# A nanobody against the tryptophan loop of an OmpR/PhoB-type domain

A tryptophan on a surface loop was the most distinctive residue of this site on the target, an OmpR/PhoB-type domain-containing protein from Eubacteriales. Beside it lay short strands and a helical surface bearing arginines. All structures described here were computer models, and every effect on binding was predicted from them rather than measured.

Target sequence: MQDGEEQILKSILSFLSDTFEITLVEPEQSVKVDFPGLTIFPFERKVMVEGEEVSFTLHEFDLLLFLSSHPQQVFTKKQLYEAVWEDLPIHVDAKVECIISSIRKKLREYAAKEYIKTIWGVGYKFDPS

Starting nanobody: QVQLVESGGGLVQAGGSLRLSCAASGSTSSIYNMGWYRQAPGKQRDFLAVINRGGSTRYADSVKGRFTISRDNAKNTAYLQMNSLKVEDTAVYYCAADDPEYGDPAYWGQGTQVTVSS

Computed backbone of the complex, before any changes:
């Protein structure tokens, strides 16, 4: 009886060892968003612009990550607000405009490329090309 | 810096047409988008139409099919052809151009009055 239980336990430990190794590799490989001159690390909440780490606030990071996760897709200011803010939609346009302006300023400090494009009368899109 | 001057406004009867012009001067090589907005008394400024340097256009639903934006890049001038005008189109019409730093509508003309009478 004890030898059978030991074999079962060894099998479980072997399975966990394989699973653990796979899990460690998968998280690191799956959490990088990379564009020309811009790399975003979602779990670390880190942004690299032309090789320099740039500090972003909570909403700045979340908005940049959301847009860059949907390249070329146009979002209204309301859609962006609902995706990033978890509170009542008060002063939606002003809050979104302010955060977009701050993101653009921080990116432009290191990169000449414009990543966030304004779609007049609608909102914004991420266009890294 | 960019300066915008609108022209072509005036009084017109309902069902009529007007063509607005917007001449840009100054640092015009940085302009990518040019567009038109309007503001009726007591209302917010509304988007109407935009055209980029390559000629691609977008319109507000309220004017689609009646208004046509066009652009002459050599003259740094945008145009708004307004057909089938309605009394509801009465407003001050503003030309806008983007700011190269942010890409938003940042440069504005002083506006031209369009009055549509029944």

Residues are numbered sequentially along each chain, not by an antibody scheme.

In the starting model, target Trp120 was surrounded by the binder's Asn33 in CDR1, Tyr37 and Phe47 in the framework, Val50 in CDR2, and Ala96, Asp98 and Pro105 in CDR3. The CDR3 backbone hydrogen-bonded to target Arg104, Arg108 and Trp120, while binder Asp104 formed a salt bridge with target Arg104 and a hydrogen bond with target Thr118. Each variant was built on the current lead, meaning the best design so far, and compared with it.

## CDR1 and CDR3 around target Trp120

The G35L variant was predicted to bind more weakly than the starting design and was dropped. Binder Gly35, in CDR1, had only grazed target Trp120, and with leucine there the complex could not be modelled with confidence. A side chain at this position may have taken up room that the indole ring needed.

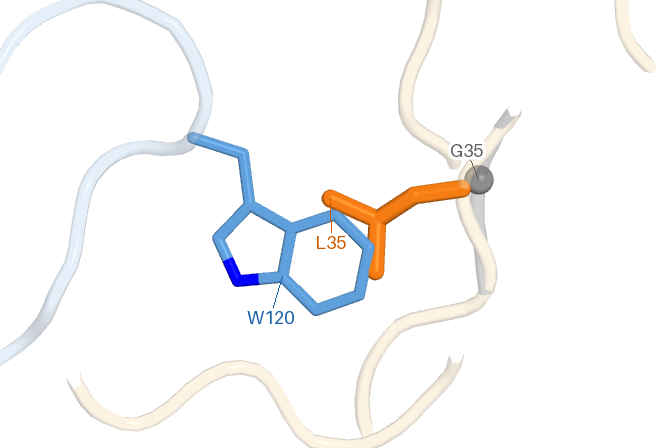
G35L overlaid on the earlier design's pose, with the old residue in gray, the new side chain in orange and target Trp120 in blue. The close-ups each come from a single predicted structure, whose polar contacts are dashed; the description keeps to bonds found in a majority of the models.

Combining D98H and Y102W in CDR3 also gave weaker predicted binding, so the starting design stayed. Binder Asp98 had rested against target Trp120, and binder Tyr102 had leaned on target Arg104 while hydrogen-bonding to it through the backbone. Both replacements were bulkier and might have crowded the loop, but no reliable pose emerged, and neither could be blamed alone.

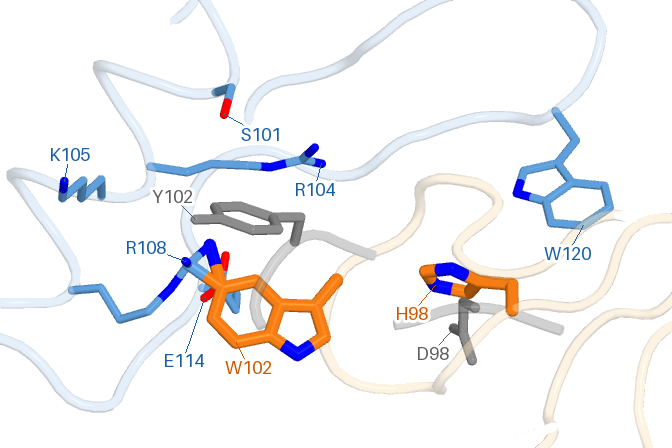
Y102W and D98H, with target residues including Arg104, Arg108 and Trp120.

With G103M and D104E together, the nanobody was again predicted to bind more weakly, and both were discarded. Binder Gly103 had made a backbone hydrogen bond to target Trp120, next to the links from binder Asp104 to target Arg104 and Thr118. The variant's placement was uncertain. Glutamate kept the charge but may have reached too far, or methionine may have been too large for this part of the loop.

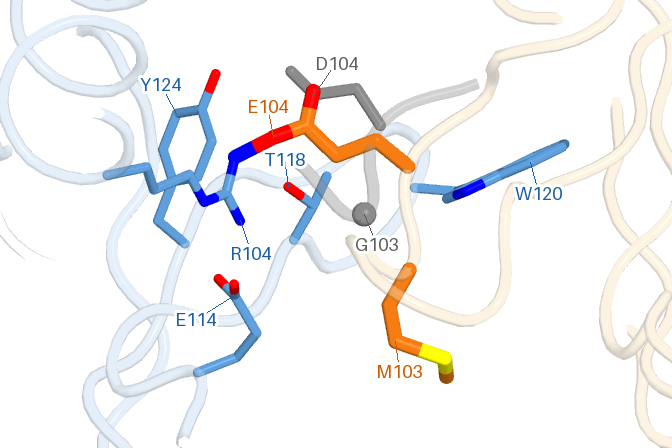
D104E and G103M, with target Arg104, Glu114, Thr118, Trp120 and Tyr124.

The variant carrying A96P and Y102F was predicted to bind more tightly and became the current lead. Binder Pro96 lay against target Trp120, as the alanine had. Binder Phe102 still touched target Arg104, lost the backbone hydrogen bond to it, and gained contact with target Glu114. Proline may have stiffened the base of CDR3, and removing the hydroxyl may have let the aromatic ring settle differently, but their contributions could not be separated.

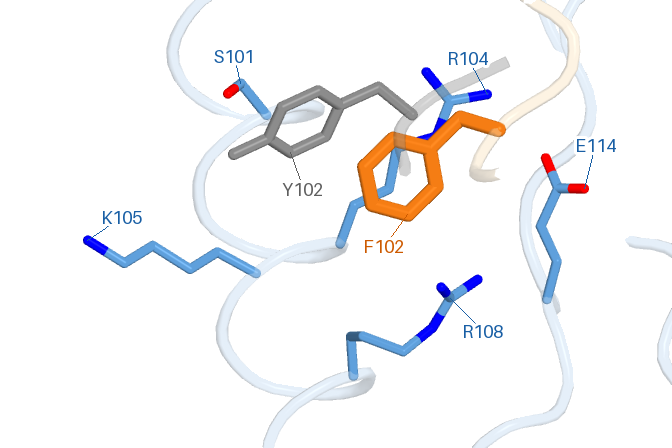
Y102F, with target residues including Arg104, Arg108 and Glu114.

G103Y, made alone, weakened predicted binding and was not kept. The backbone of binder Gly103 had bonded to target Trp120, whereas the tyrosine variant found no dependable position on the target. Taken with the earlier methionine, this suggested limited room for a large side chain.

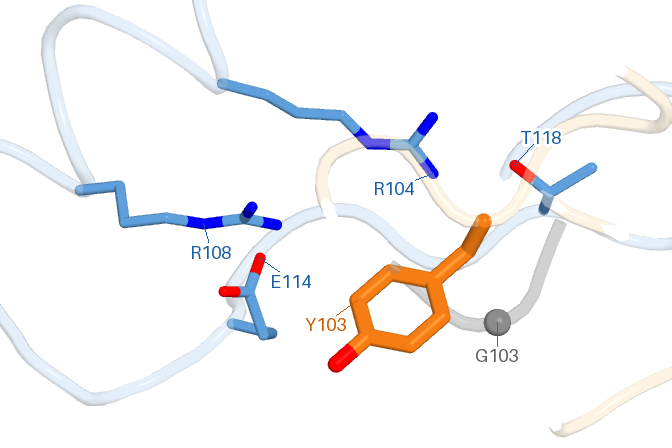
G103Y, with target Arg104, Arg108, Glu114 and Thr118.

Pairing D98N with G103N produced a new lead, predicted to bind more tightly. Binder Asn103 preserved the backbone hydrogen bond to target Trp120, so glycine was not required there. Binder Asn98 touched that tryptophan more lightly than the aspartate had, and binder Phe102 lost its contact with target Glu114. These contacts did not explain the gain, although a neutral amide is generally easier to bury than a carboxylate.

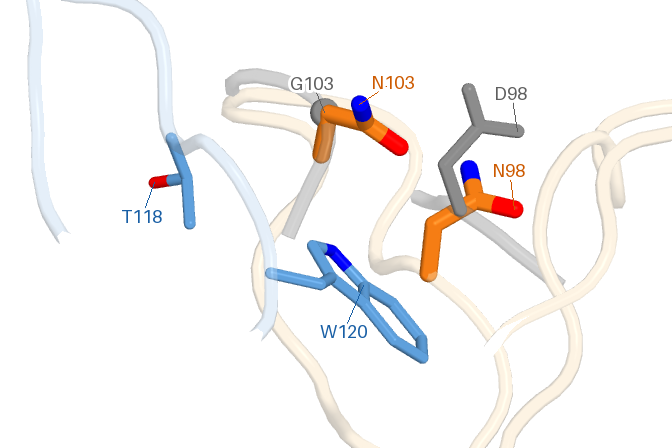
G103N and D98N, with target Thr118 and Trp120.

## The CDR2 margin

The mutation N52T left the nanobody predicted to bind more weakly, and the current lead kept its asparagine. Neither residue at this CDR2 position made a lasting contact with the target, so the interface offered no direct explanation.

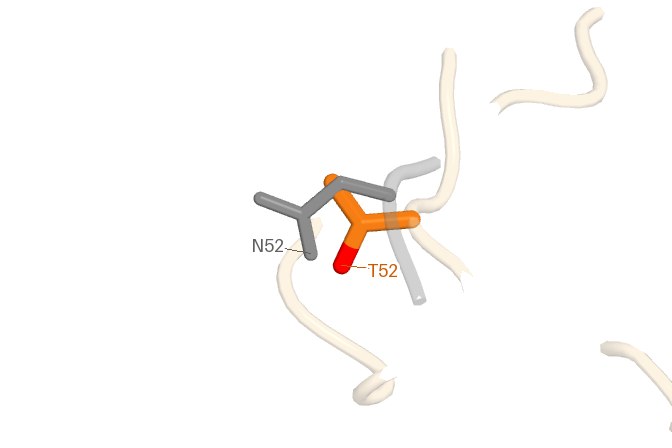
N52T, with no target residue near enough to be drawn.

## CDR3 along the target's helix and strand

For P96A with F102G, predicted binding was far weaker, and the pair was rejected. In the current lead, binder Pro96 only brushed target Trp120, while binder Phe102 lay against target Arg104 and Arg108. The variant had no trustworthy pose. Since alanine had served at position 96 in the starting design, trading the ring for a flexible glycine seemed the likelier cause, though that mutation was not isolated.

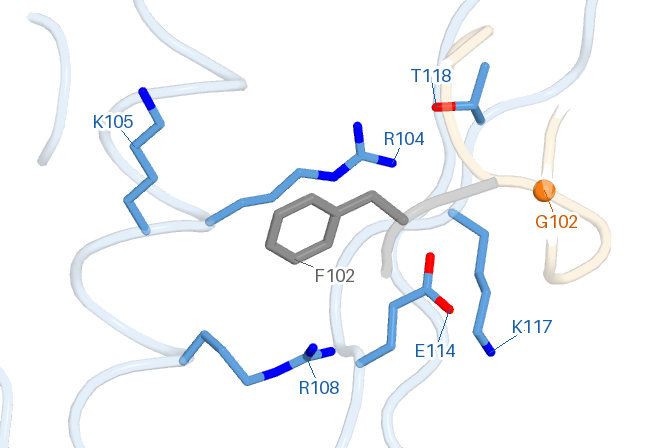
F102G superimposed on the earlier design's pose, with target residues including Arg104, Arg108 and Lys117.

The P100I variant was predicted to bind more tightly and took over as the current lead. Binder Pro100 had by then no steady partner, and isoleucine just reached target Arg108. More happened nearby: binder Asn98 settled against target Trp120, and binder Phe102 exchanged its packing against target Arg104 for a backbone hydrogen bond to it, also gaining contact with target Lys117. Releasing the proline's backbone constraint may have let the loop reseat.

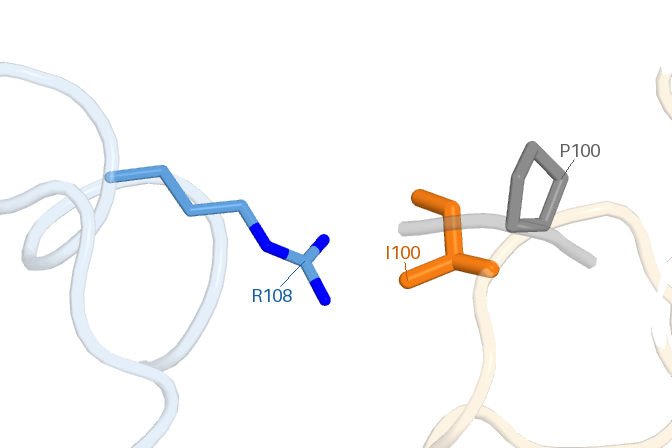
P100I, with target Arg108.

I100T and F102D together were predicted to bind more weakly and went no further. Binder Thr100 lost the light touch on target Arg108. Binder Asp102 retained the backbone bond to target Arg104, the contact with Lys117 and the main-chain pairing with Thr118, but lost a further backbone bond to Thr118 and the packing against Glu114. A carboxylate was plausibly a poor neighbour for that target glutamate, though the threonine may also have contributed.

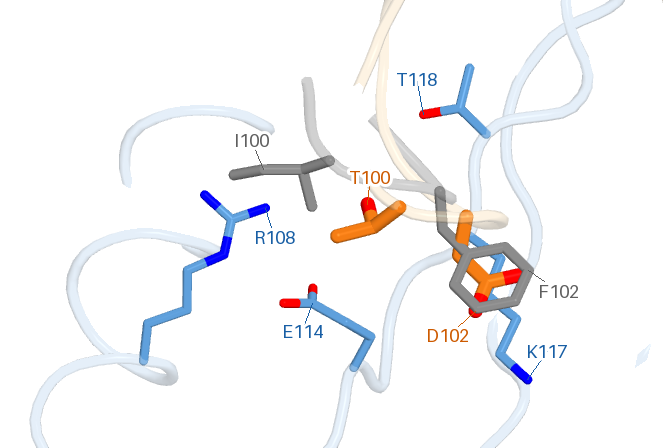
F102D and I100T, with target Arg108, Glu114, Lys117 and Thr118.

## The tryptophan pocket and the adjoining strand

With P105L, the nanobody was predicted to bind far more weakly, so the proline stayed. Binder Pro105 had sat against target Trp120, and the leucine variant could not be placed with confidence. Proline offers a compact ring that suits an aromatic face and also restrains the backbone, and either property may have mattered.

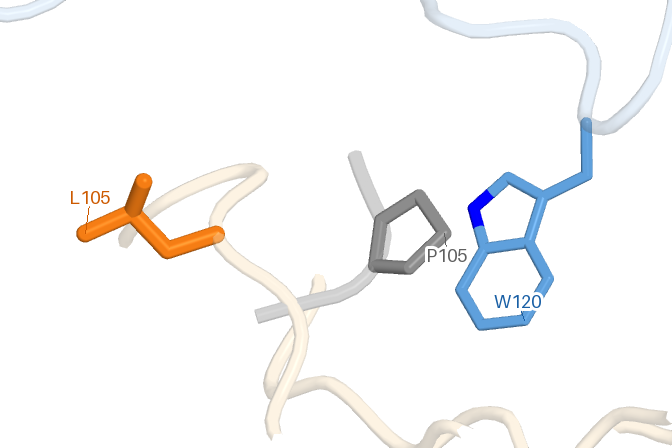
P105L laid onto the earlier design's pose, with target Trp120.

F102P likewise gave far weaker predicted binding and was set aside. Binder Phe102 had contacted target Glu114 and Lys117, with its backbone bonded to target Arg104 and Thr118. No convincing pose remained after the mutation. Proline lacks both the aromatic ring and an amide hydrogen, so it may have disrupted the packing and the pairing with the target strand at once.

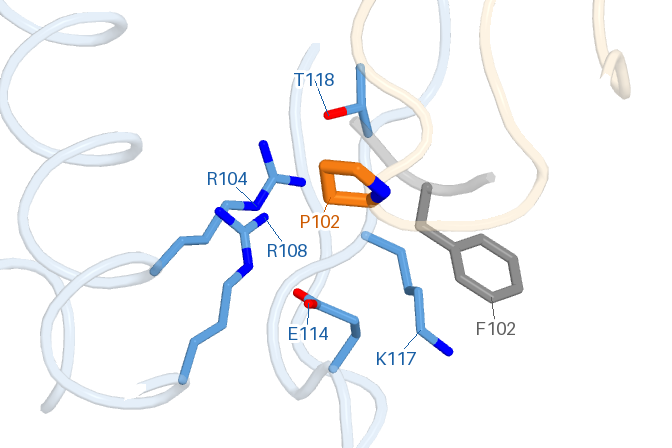
F102P, with target Arg104, Arg108, Glu114, Lys117 and Thr118.

The combination of G35R and N103H was predicted to bind far more weakly, leaving the current lead unchanged. Binder Gly35 had skimmed target Trp120, while binder Asn103 had hydrogen-bonded to target Arg108 and, through its backbone, to Trp120. The new arrangement was too uncertain to interpret. Arginine would bring bulk and charge close to the indole, and histidine might not reproduce the amide's bonding, so either could have done the damage.

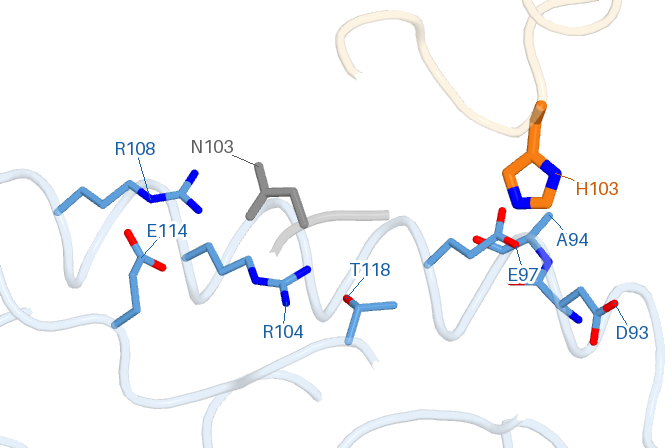
N103H overlaid on the earlier design's pose, with target residues including Arg104, Arg108, Glu114 and Thr118.

Much weaker binding was also predicted for N98S with F102N, and neither was retained. Binder Ser98 barely reached target Trp120, where the asparagine had packed against it. Binder Asn102 kept the contact with target Lys117 and the main-chain pairing with Thr118, but lost the other backbone bonds to target Arg104 and Thr118 and the contact with Glu114. Strand pairing alone was apparently not enough to make up for these losses.

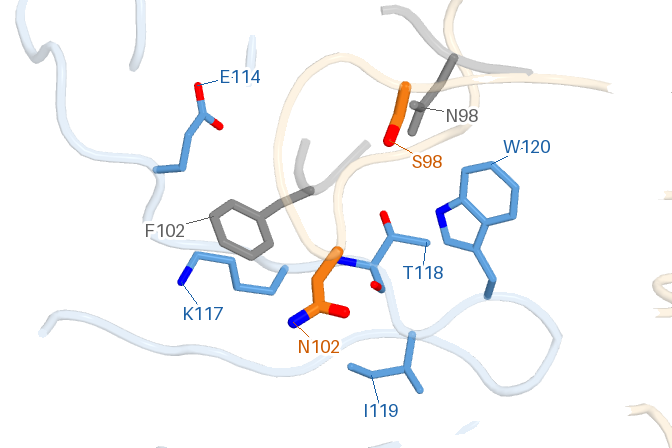
F102N and N98S, with target Glu114, Lys117, Thr118, Ile119 and Trp120.

## Position 52 in CDR2

When N52T was made again, the variant was predicted to bind more tightly and was kept. Binder position 52 still had no persistent target contact, but binder Asn103 gained a hydrogen bond to target Glu114. The background differed from the earlier attempt only by P100I. The effect may therefore have depended on how CDR3 sat, or it may have reflected variation between predictions; the contacts did not settle this.

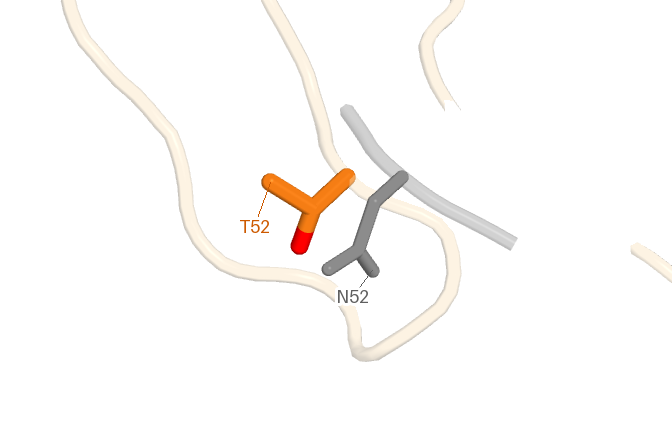
N52T, with no target residue within drawing distance.

## The assembled interface

The best design carried N52T, A96P, D98N, P100I, Y102F and G103N. It was predicted to bind far more tightly than the starting nanobody, and its interface was modelled with confidence.

Final sequence: QVQLVESGGGLVQAGGSLRLSCAASGSTSSIYNMGWYRQAPGKQRDFLAVITRGGSTRYADSVKGRFTISRDNAKNTAYLQMNSLKVEDTAVYYCPANDIEFNDPAYWGQGTQVTVSS

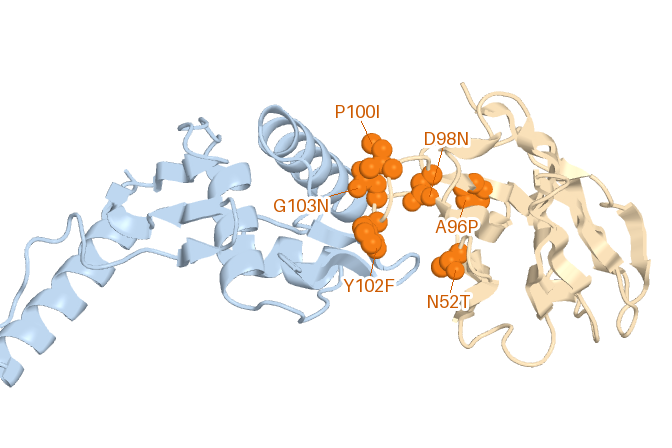
The whole final complex, with the target in pale blue, the binder in pale orange and side chains that differ from the start as orange spheres.

The predictions favored a close, largely uncharged enclosure for target Trp120, formed by binder Asn33, Phe47, Val50, Asn98 and Pro105, with binder Arg58 bonding to the tryptophan's backbone. They favored keeping glycine at binder position 35 and proline at 105, where leucine alone was enough to weaken predicted binding in each case.

Along the neighbouring helix and strand, they favored isoleucine at binder position 100 against target Arg108, and phenylalanine at 102 against target Glu114 and Lys117, its backbone paired with target Thr118. A small amide suited binder position 103, bonding to target Arg108 and Glu114. Binder Asp104 supplied the salt bridge to target Arg104 and hydrogen bonds to target Thr118 and Tyr124, despite the like charge of target Glu97 nearby.

The clearest things to avoid in this stretch of the binder were proline at 102 and tyrosine at 103. Glycine, aspartate, asparagine or tryptophan at 102, methionine or histidine at 103, and glutamate at 104 were also disfavored, though each was seen only alongside another mutation. Overall, the predictions favored a binder that left room for the target's tryptophan and kept its CDR3 backbone available for hydrogen bonds.